# Binder variants against small ribosomal subunit protein uS2

Target sequence: MAAPTVSMQALLDAGAHFGHQTHRWNPKMKPYLFGDRNGIHIIDLSQTVPLMARALDLISQTVQHGGKVLFVGTKRQAQEPIAEAARRSGQHYVNHRWLGGMLTNWKTISNSIKRFKALEEQLSGDTHGLTKKEVLQLTRERDKFELSLGGIRDMGGIPDVMFVIDANKEELAIKEANTLGIPVVAILDSNVSPDGIAFPVPANDDAARAIRLYCEAVAEAATRGAQGGRQARGEDLGAAVEAPSEDALA

Starting binder sequence: NKLGEVFSKRELEELMAYLEGKIRESERKIAYAEEMKAKSGDKDYWQEKVESHQFMKEYFESILNKAKSA

Predicted complex (target, then binder):
Amino acid sequence: MAAPTVSMQALLDAGAHFGHQTHRWNPKMKPYLFGDRNGIHIIDLSQTVPLMARALDLISQTVQHGGKVLFVGTKRQAQEPIAEAARRSGQHYVNHRWLGGMLTNWKTISNSIKRFKALEEQLSGDTHGLTKKEVLQLTRERDKFELSLGGIRDMGGIPDVMFVIDANKEELAIKEANTLGIPVVAILDSNVSPDGIAFPVPANDDAARAIRLYCEAVAEAATRGAQGGRQARGEDLGAAVEAPSEDALA
Amino acid sequence: NKLGEVFSKRELEELMAYLEGKIRESERKIAYAEEMKAKSGDKDYWQEKVESHQFMKEYFESILNKAKSA
Repeated sequence: MAAPTVSMQALLDAGAHFGHQTHRWNPKMKPYLFGDRNGIHIIDLSQTVPLMARALDLISQTVQHGGKVLFVGTKRQAQEPIAEAARRSGQHYVNHRWLGGMLTNWKTISNSIKRFKALEEQLSGDTHGLTKKEVLQLTRERDKFELSLGGIRDMGGIPDVMFVIDANKEELAIKEANTLGIPVVAILDSNVSPDGIAFPVPANDDAARAIRLYCEAVAEAATRGAQGGRQARGEDLGAAVEAPSEDALA
Repeated sequence: NKLGEVFSKRELEELMAYLEGKIRESERKIAYAEEMKAKSGDKDYWQEKVESHQFMKEYFESILNKAKSA
């Protein structure tokens, strides 16, 4: 059974091969570049496809064995695709702002998640005993927590793999993952450092169509992993379909 | 990391056909830009177009060659 992958045709159609202006490049990305034209580097998608397949296989296998995926992408074009992909696949995300210590200080973050959930419950119930100012202030605090913690409210611990859009923008998240030994899958445009990325995927990290394509591919891989894991544990109804056999020799 | 490790023989054939189409499209664009360079007063503009389409043709040819050798 072949691992999930993204077609070369889809990548080309989404503009995944267009890098950044040449003067903004990171020379460590040179092995992944075909060349440059009109001041723009062109990324060698013939390398991208096998590397993406490897990354998607890791994600699918991680989830199949009960592991967690954290989707990270805070740039404007990535915010919605990241959240949607994580929700659809039953995984977790940070799409607004990475808070320092979100992983390396998980105990503190766990306490913040408890407070966030308490605020949600308080505001969904009867607020009759609170002034208008108090309700407004609590609502502002809940909304702030939602932006930063909403995607990890049910994660329950550190993730087993991190998926990143824009390695420069998410440098702190990548550093924390590396400190904890969490493998990082990252989309690497021509202007980012590949350092600390165990599963590099050289591709455009700016075009909305391309970002959506990657997020959907990762979500599909995680979903397939989750389904495969449930089937291996016999959680689907199909395992109970066999007609009763009689013990004729009993 | 090779394309043959990711794609079946049928998928490689489909990819090669797609890339051959992209190469033919690039060739048509080169031909049109050369014609416009010969007819137009803006030779630098059209020469830049020739060079850009030639670069993209070479890009698709590079991938096609890797698919053929997979």

All structures and binding outcomes here are computed predictions, not measurements.

## N1Q, K2I and E51D

Together, N1Q, K2I and E51D are expected to reduce affinity, so the starting design remains the baseline. In binder helix 3, E51 forms a salt bridge with target R37, which disappears with aspartate, one carbon shorter. The new N-terminal residues only graze target P50. The lost bridge is a plausible cause, though E51D is not tested alone.

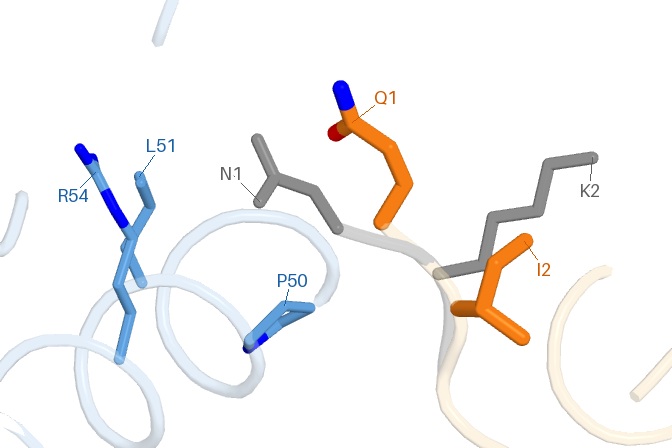
N1Q and K2I near target P50, L51 and R54, with old side chains gray, new ones orange and target residues blue. Each close-up shows one of several predicted models, with close polar atoms joined by dashes; the description keeps to bonds found in a majority of the models.

## L3Y, F7V and Y18Q

Predicted affinity falls sharply with L3Y, F7V and Y18Q. In helix 1, tyrosine at position 3 keeps target V49 but trades S46 and P50 for M8. In the following loop, valine loses the contact that F7 makes with target V49. In helix 2, Q18 still lies against target Q9 but lacks the tyrosine's hydrogen bond to D13. Any of these losses could contribute.

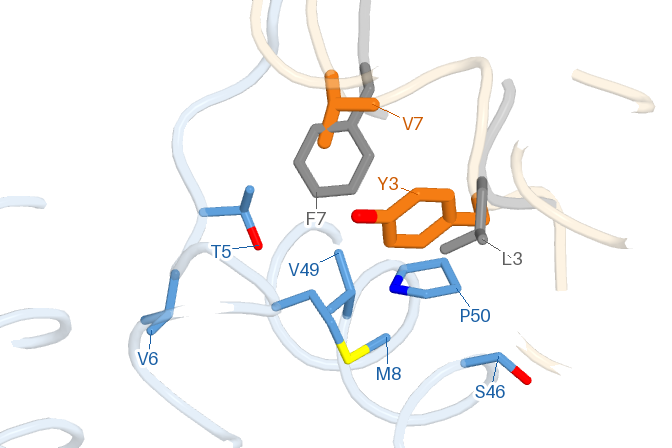
L3Y and F7V with target T5, M8, S46, V49 and P50.

## V6M, Y18N and S52D

The candidate carrying V6M, Y18N and S52D is expected to be a much weaker binder. The binder's compact V6 nestles among target T5, V49, P50 and A53, whereas methionine retains only P50. The short N18 loses both target Q9 and D13. D52 gains a salt bridge to target R37, apparently too little to offset the losses along helices 1 and 2.

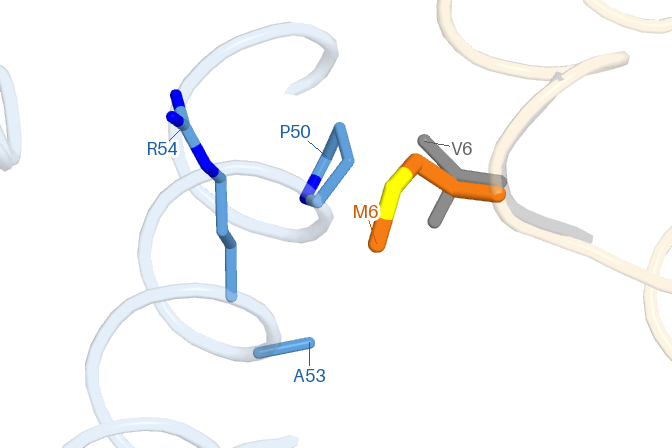
V6M near target P50, A53 and R54, with the old binder overlaid on the new pose.

## E48N, S52D and K66P

For E48N, S52D and K66P, all in helix 3, the predicted effect is strongly negative. The binder can no longer be placed reliably, so its new contacts are unknown. In the baseline, K66 makes a salt bridge to target D44 and a hydrogen bond to target S46. Proline offers neither and also disrupts helices, which makes it the chief suspect.

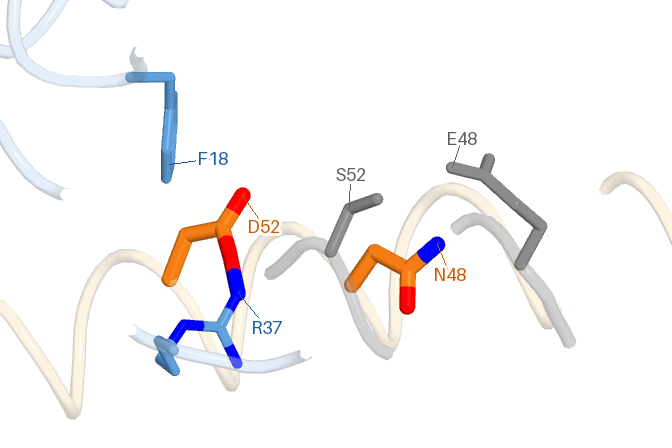
S52D and E48N with target F18 and R37, the old binder superimposed on the new pose.

## S52D

On its own, S52D leaves predicted affinity about the same and is not kept. Serine only brushes target R37 and N38, while aspartate forms a salt bridge with the first and a hydrogen bond with the second. The cost of stripping water from a carboxylate may cancel these gains. S52D alone therefore does not explain the two preceding drops.

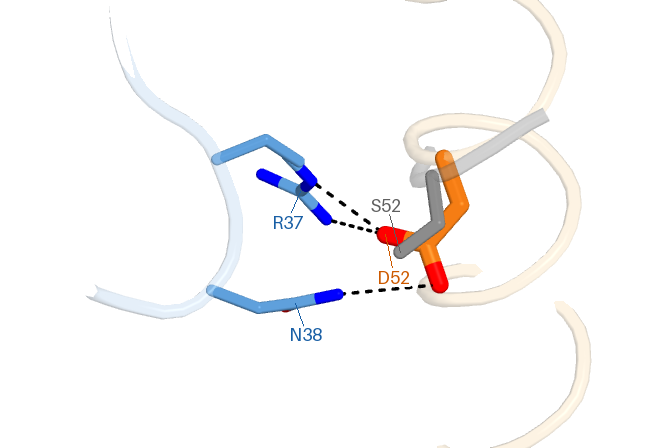
S52D beside target R37 and N38.

## Y59H

The single replacement Y59H is expected to reduce affinity greatly. From helix 3, Y59 rests against target H17, F34 and I42 and hydrogen-bonds to the backbone of target I43 and L45. With histidine, no dependable binding arrangement emerges. The smaller, more polar ring probably cannot both fill this site and reach the backbone as tyrosine does.

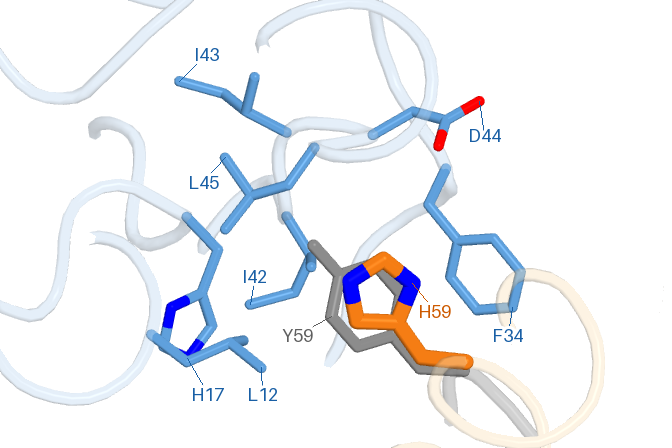
Y59H among target H17, F34, I42, I43 and L45.

## S69A

S69A has essentially no predicted effect, and the baseline stands. Position 69 lies at the end of helix 3, where neither serine nor alanine holds a lasting contact with the target, so removing the hydroxyl presumably costs little.

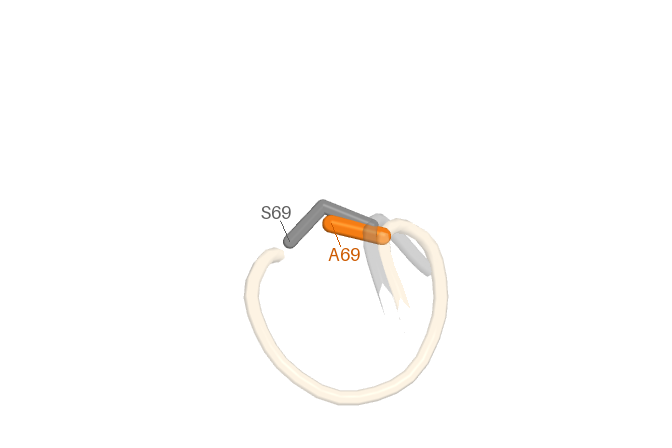
S69A, with no target residue near enough to be drawn.

## E48N

Predicted affinity rises with E48N, which enters the baseline. Glutamate at this helix 3 position only skims target R37 and N38. Asparagine makes hydrogen bonds with R37, including one involving backbone. A short, neutral amide seems to suit the local geometry better than an acid does, even beside an arginine. This also strengthens the case against proline in the earlier K66P candidate.

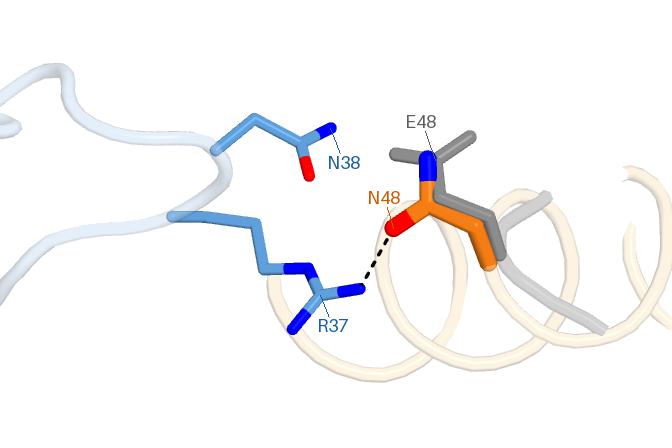
E48N next to target R37 and N38.

## E5K

With E5K, predicted affinity holds steady, and the baseline keeps its glutamate. Neither side chain engages the target consistently from this spot in helix 1, which probably explains why a charge reversal is tolerated.

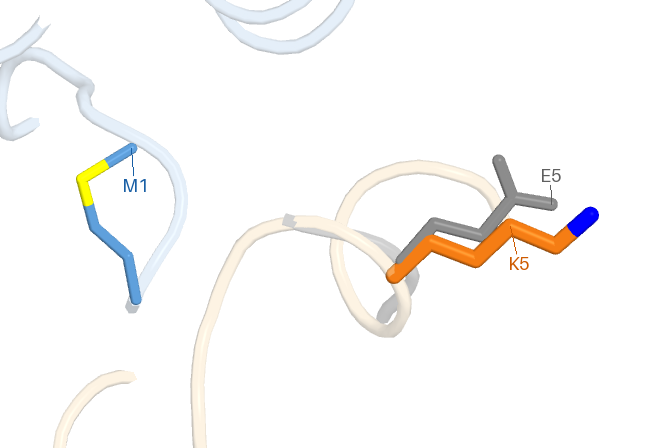
E5K with target M1.

## N48E, S52D and N65E

Combining N48E, S52D and N65E is expected to give a weaker binder. Restoring glutamate at 48 removes the asparagine's hydrogen bonds to target R37. D52 forms a salt bridge with that arginine, but in this baseline S52 already hydrogen-bonds to target R37 and N38. Position 65 stays off the interface. Given the result for E48N alone, its reversal is the likeliest cause.

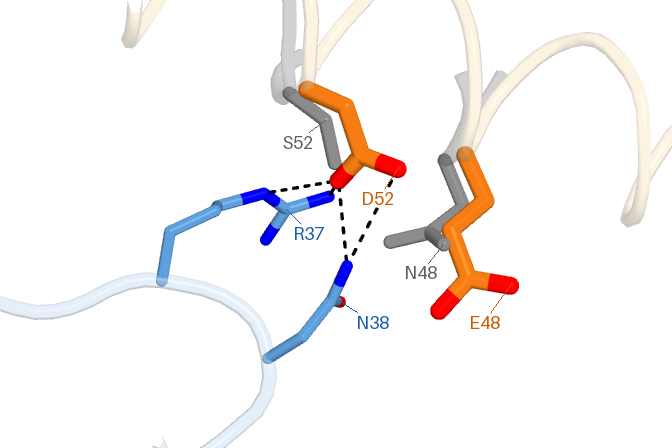
S52D and N48E alongside target R37 and N38.

## E5K, S62H and I63L

The predicted effect of E5K, S62H and I63L is positive, and all three are carried forward. In helix 3, H62 keeps the serine's contact with target F34, leans on D44, and hydrogen-bonds to D44 and S46, while binder K66 gives up its polar links to that pair. L63 retains target M8 and S46 and adds the hydrophobic L12. Since E5K alone is neutral, the gain probably comes from position 62, 63 or both.

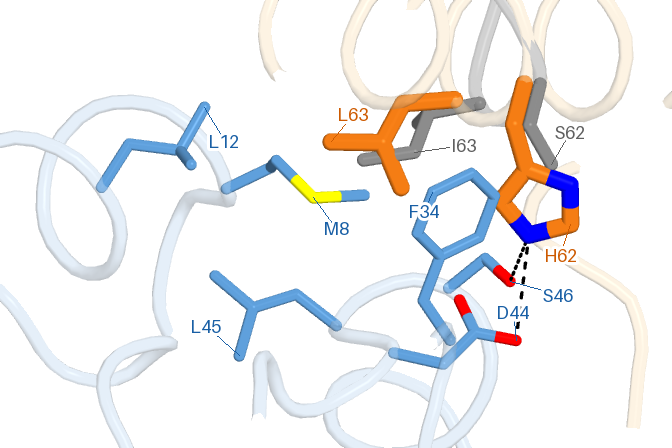
I63L and S62H with target M8, L12, F34, D44 and S46.

## K2E, F7Y and H62S

Little change in affinity is expected from K2E, F7Y and H62S, and the baseline is retained. E2 settles against target P50, and Y7 adds contact with target T5 and hydrogen bonds to the backbone of target V6 and M8. Serine loses the histidine's bonds to target D44 and S46, but binder K66 takes them up again, suggesting that the two positions can cover for each other. Binder E51 also loses its salt bridge to target R37, so gains and losses may balance.

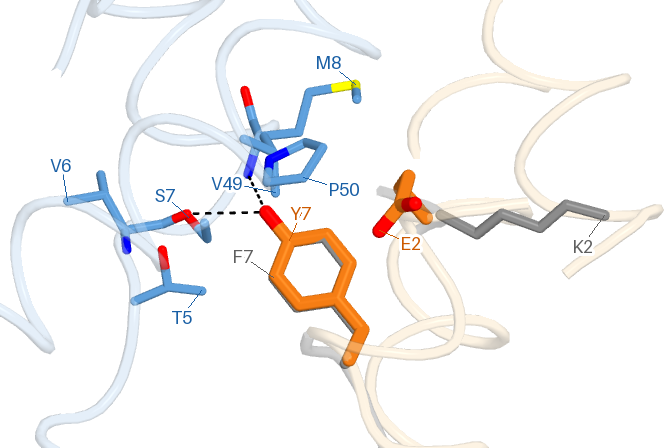
F7Y and K2E near target T5, V6, S7, M8, V49 and P50.

## E14T

E14T is neutral for predicted affinity and is not adopted. Glutamate and threonine alike make only glancing contact with target Q9, so this edge of helix 2 appears to contribute little.

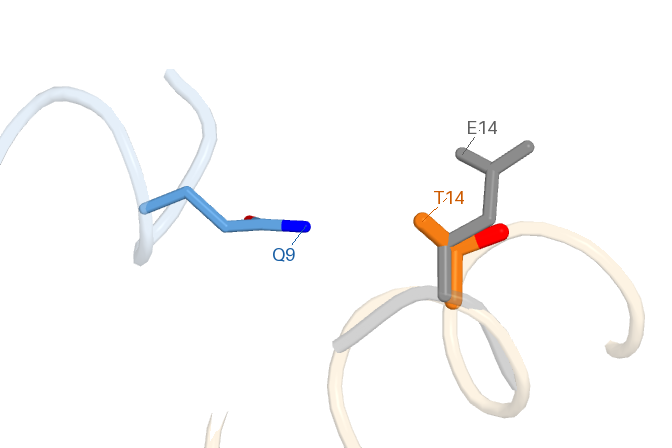
E14T beside target Q9.

## F7L, E11Q and E58R

F7L, E11Q and E58R are expected to enhance affinity slightly, and this candidate becomes the baseline. Leucine gives up the phenylalanine's packing against target S7 and V49. Q11 just reaches target A2, and R58, like the glutamate before it, only grazes target F34. Meanwhile, binder V6 trades target T5 and V49 for packing and a backbone-to-backbone hydrogen bond with target A3. The contacts do not clearly explain the small gain.

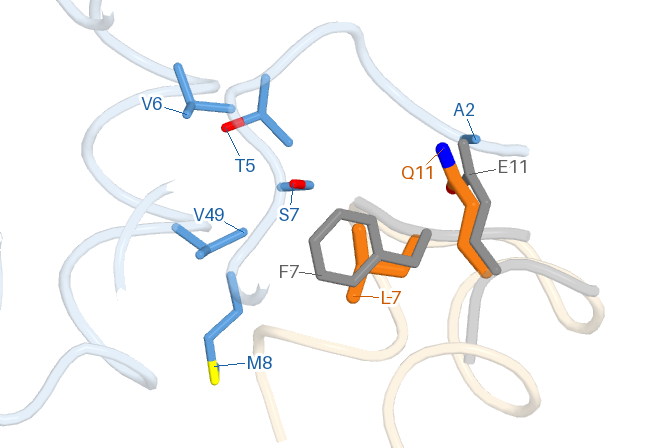
F7L and E11Q with target A2, T5, S7 and V49.

## N48D, K68E and S69A

A large fall in predicted affinity follows N48D, K68E and S69A. Aspartate is nearly the same shape as asparagine, yet it loses the hydrogen bonds to target R37 and merely brushes N38. With glutamate also disfavored, position 48 seems to need the neutral amide, perhaps as a hydrogen-bond donor. Positions 68 and 69 remain off the interface, although an indirect effect of the K68E charge reversal cannot be excluded.

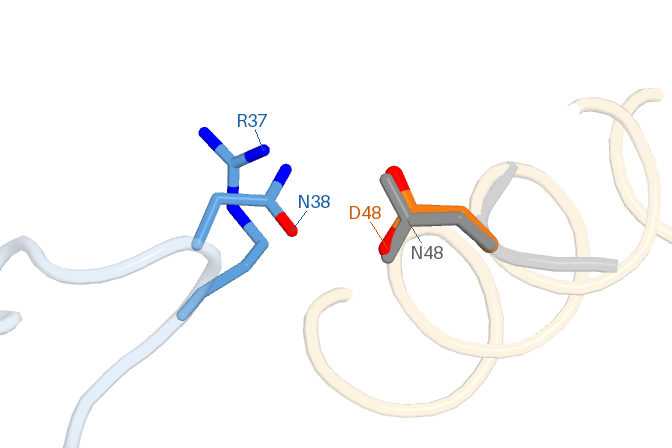
N48D near target R37 and N38.

## K5A, S8W and F60L

The replacements K5A, S8W and F60L have a negative predicted effect. In helix 3, F60 sits against target L12, which the smaller leucine scarcely reaches. The loop tryptophan gains contacts with target A2 and L249, but these lie near the chain ends and may be too mobile to help. A5 remains peripheral. Loss of the ring at 60 is a reasonable explanation, though it is not isolated.

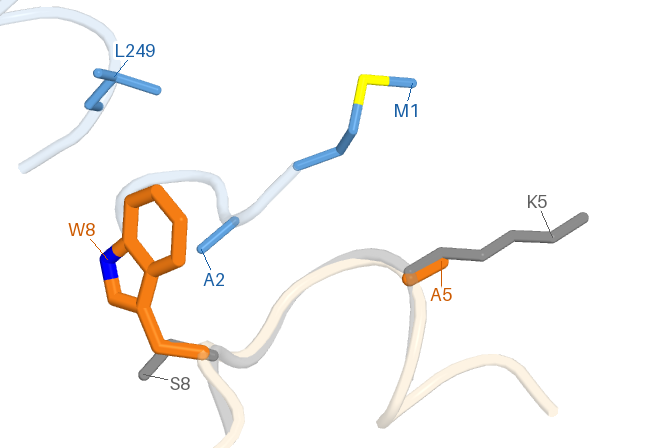
S8W and K5A with target M1, A2 and L249.

## L7Y

L7Y is expected to bind about as well as the baseline, so leucine stays. Where leucine makes only light contact, tyrosine lies against target T5, S7 and V49 and hydrogen-bonds to the backbone of target V6 and M8. However, the binder's own V6 loses its backbone bond to target A3. The target's N-terminal segment may simply be exchanging one comparable arrangement for another.

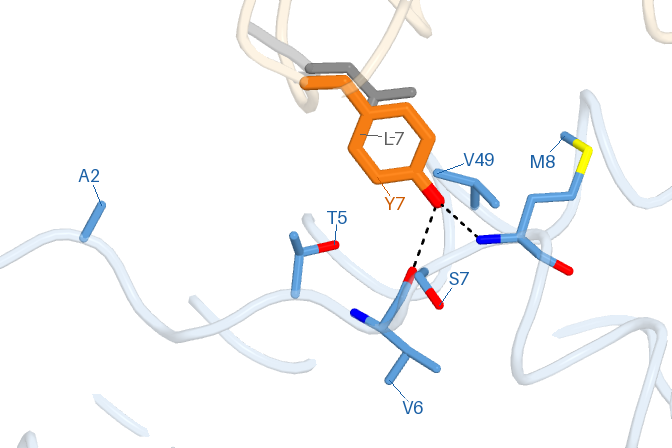
L7Y among target T5, V6, S7, M8 and V49.

## K2E, E14D and S69A

Predicted affinity hardly moves with K2E, E14D and S69A, and none is kept. Glutamate at position 2 rests on target P50 just as lysine does, suggesting that this contact is indifferent to charge. D14 still only skims target Q9, and A69 stays clear of the target.

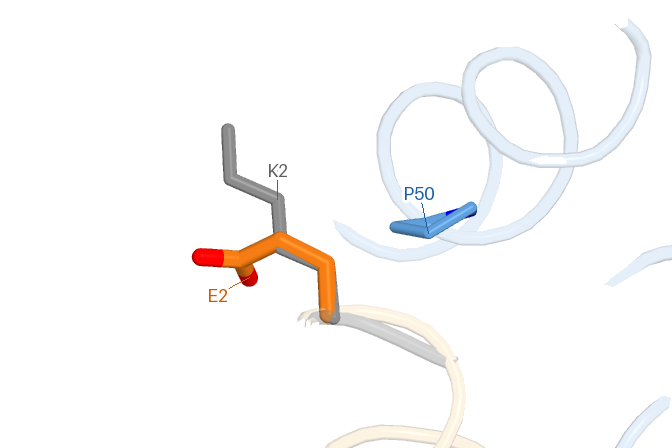
K2E beside target P50.

## F55D, R58L and H62R

F55D, R58L and H62R are expected to reduce affinity. In helix 3, F55 spreads across target F34, G35, D36, R37 and I42, whereas aspartate keeps only R37. R62 retains target F34 but loses D44, and L58 remains marginal. Binder N48 also loses its hydrogen bonds to target R37. Exchanging a broad hydrophobic ring for a small charged group probably matters most, but H62R may contribute.

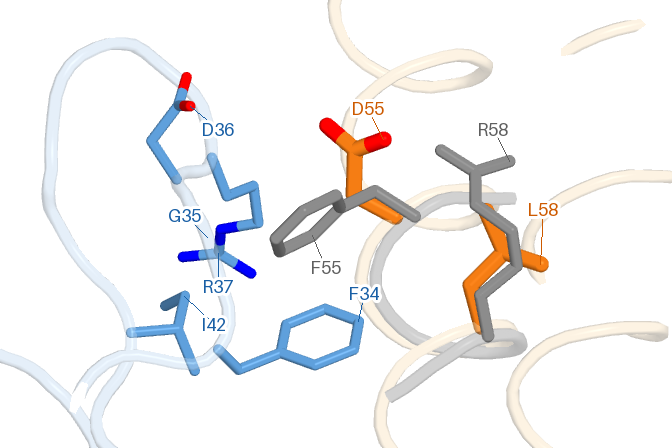
F55D and R58L with target F34, G35, D36, R37 and I42.

## The resulting design

The best design overall is the baseline established by F7L, E11Q and E58R, which also carries E5K, E48N, S62H and I63L. It is expected to be a much stronger binder than the start, and its interface is modelled with confidence.

Final binder sequence: NKLGKVLSKRQLEELMAYLEGKIRESERKIAYAEEMKAKSGDKDYWQNKVESHQFMKRYFEHLLNKAKSA

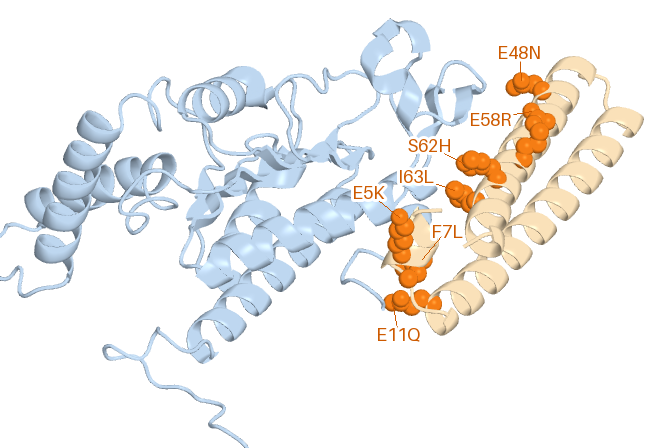
The whole final complex, with the target pale blue, the binder pale orange and side chains that differ from the start as orange spheres.

## What this target wants from a binder

The predictions favor an interface built around helix 3. Tyrosine at 59 has the clearest support, combining ring packing against target H17, F34 and I42 with hydrogen bonds to the target backbone. Phenylalanine at 55 covers the target stretch from F34 to R37, while binder F60 and L63 meet target L12, with L63 also reaching M8. The evidence for these three comes from combined replacements.

Around target R37, the favored residue is a neutral asparagine at 48, accompanied by glutamate at 51 and serine at 52, where aspartate brings no advantage. Target D44 and S46 can take their polar partner from either binder H62 or K66.

On the other helices, the predictions favor aliphatic L3 and V6 against the target surface around P50, and tyrosine at 18 reaching target Q9 and D13. Binder positions 2, 5, 14 and 69 appear tolerant, and position 7 accepts leucine or tyrosine.

The predictions argue against acids at 48, proline within helix 3, and smaller side chains in place of the aromatics at 18, 55, 59 and 60. An added salt bridge or hydrogen bond at the edge of the interface does not by itself raise predicted affinity.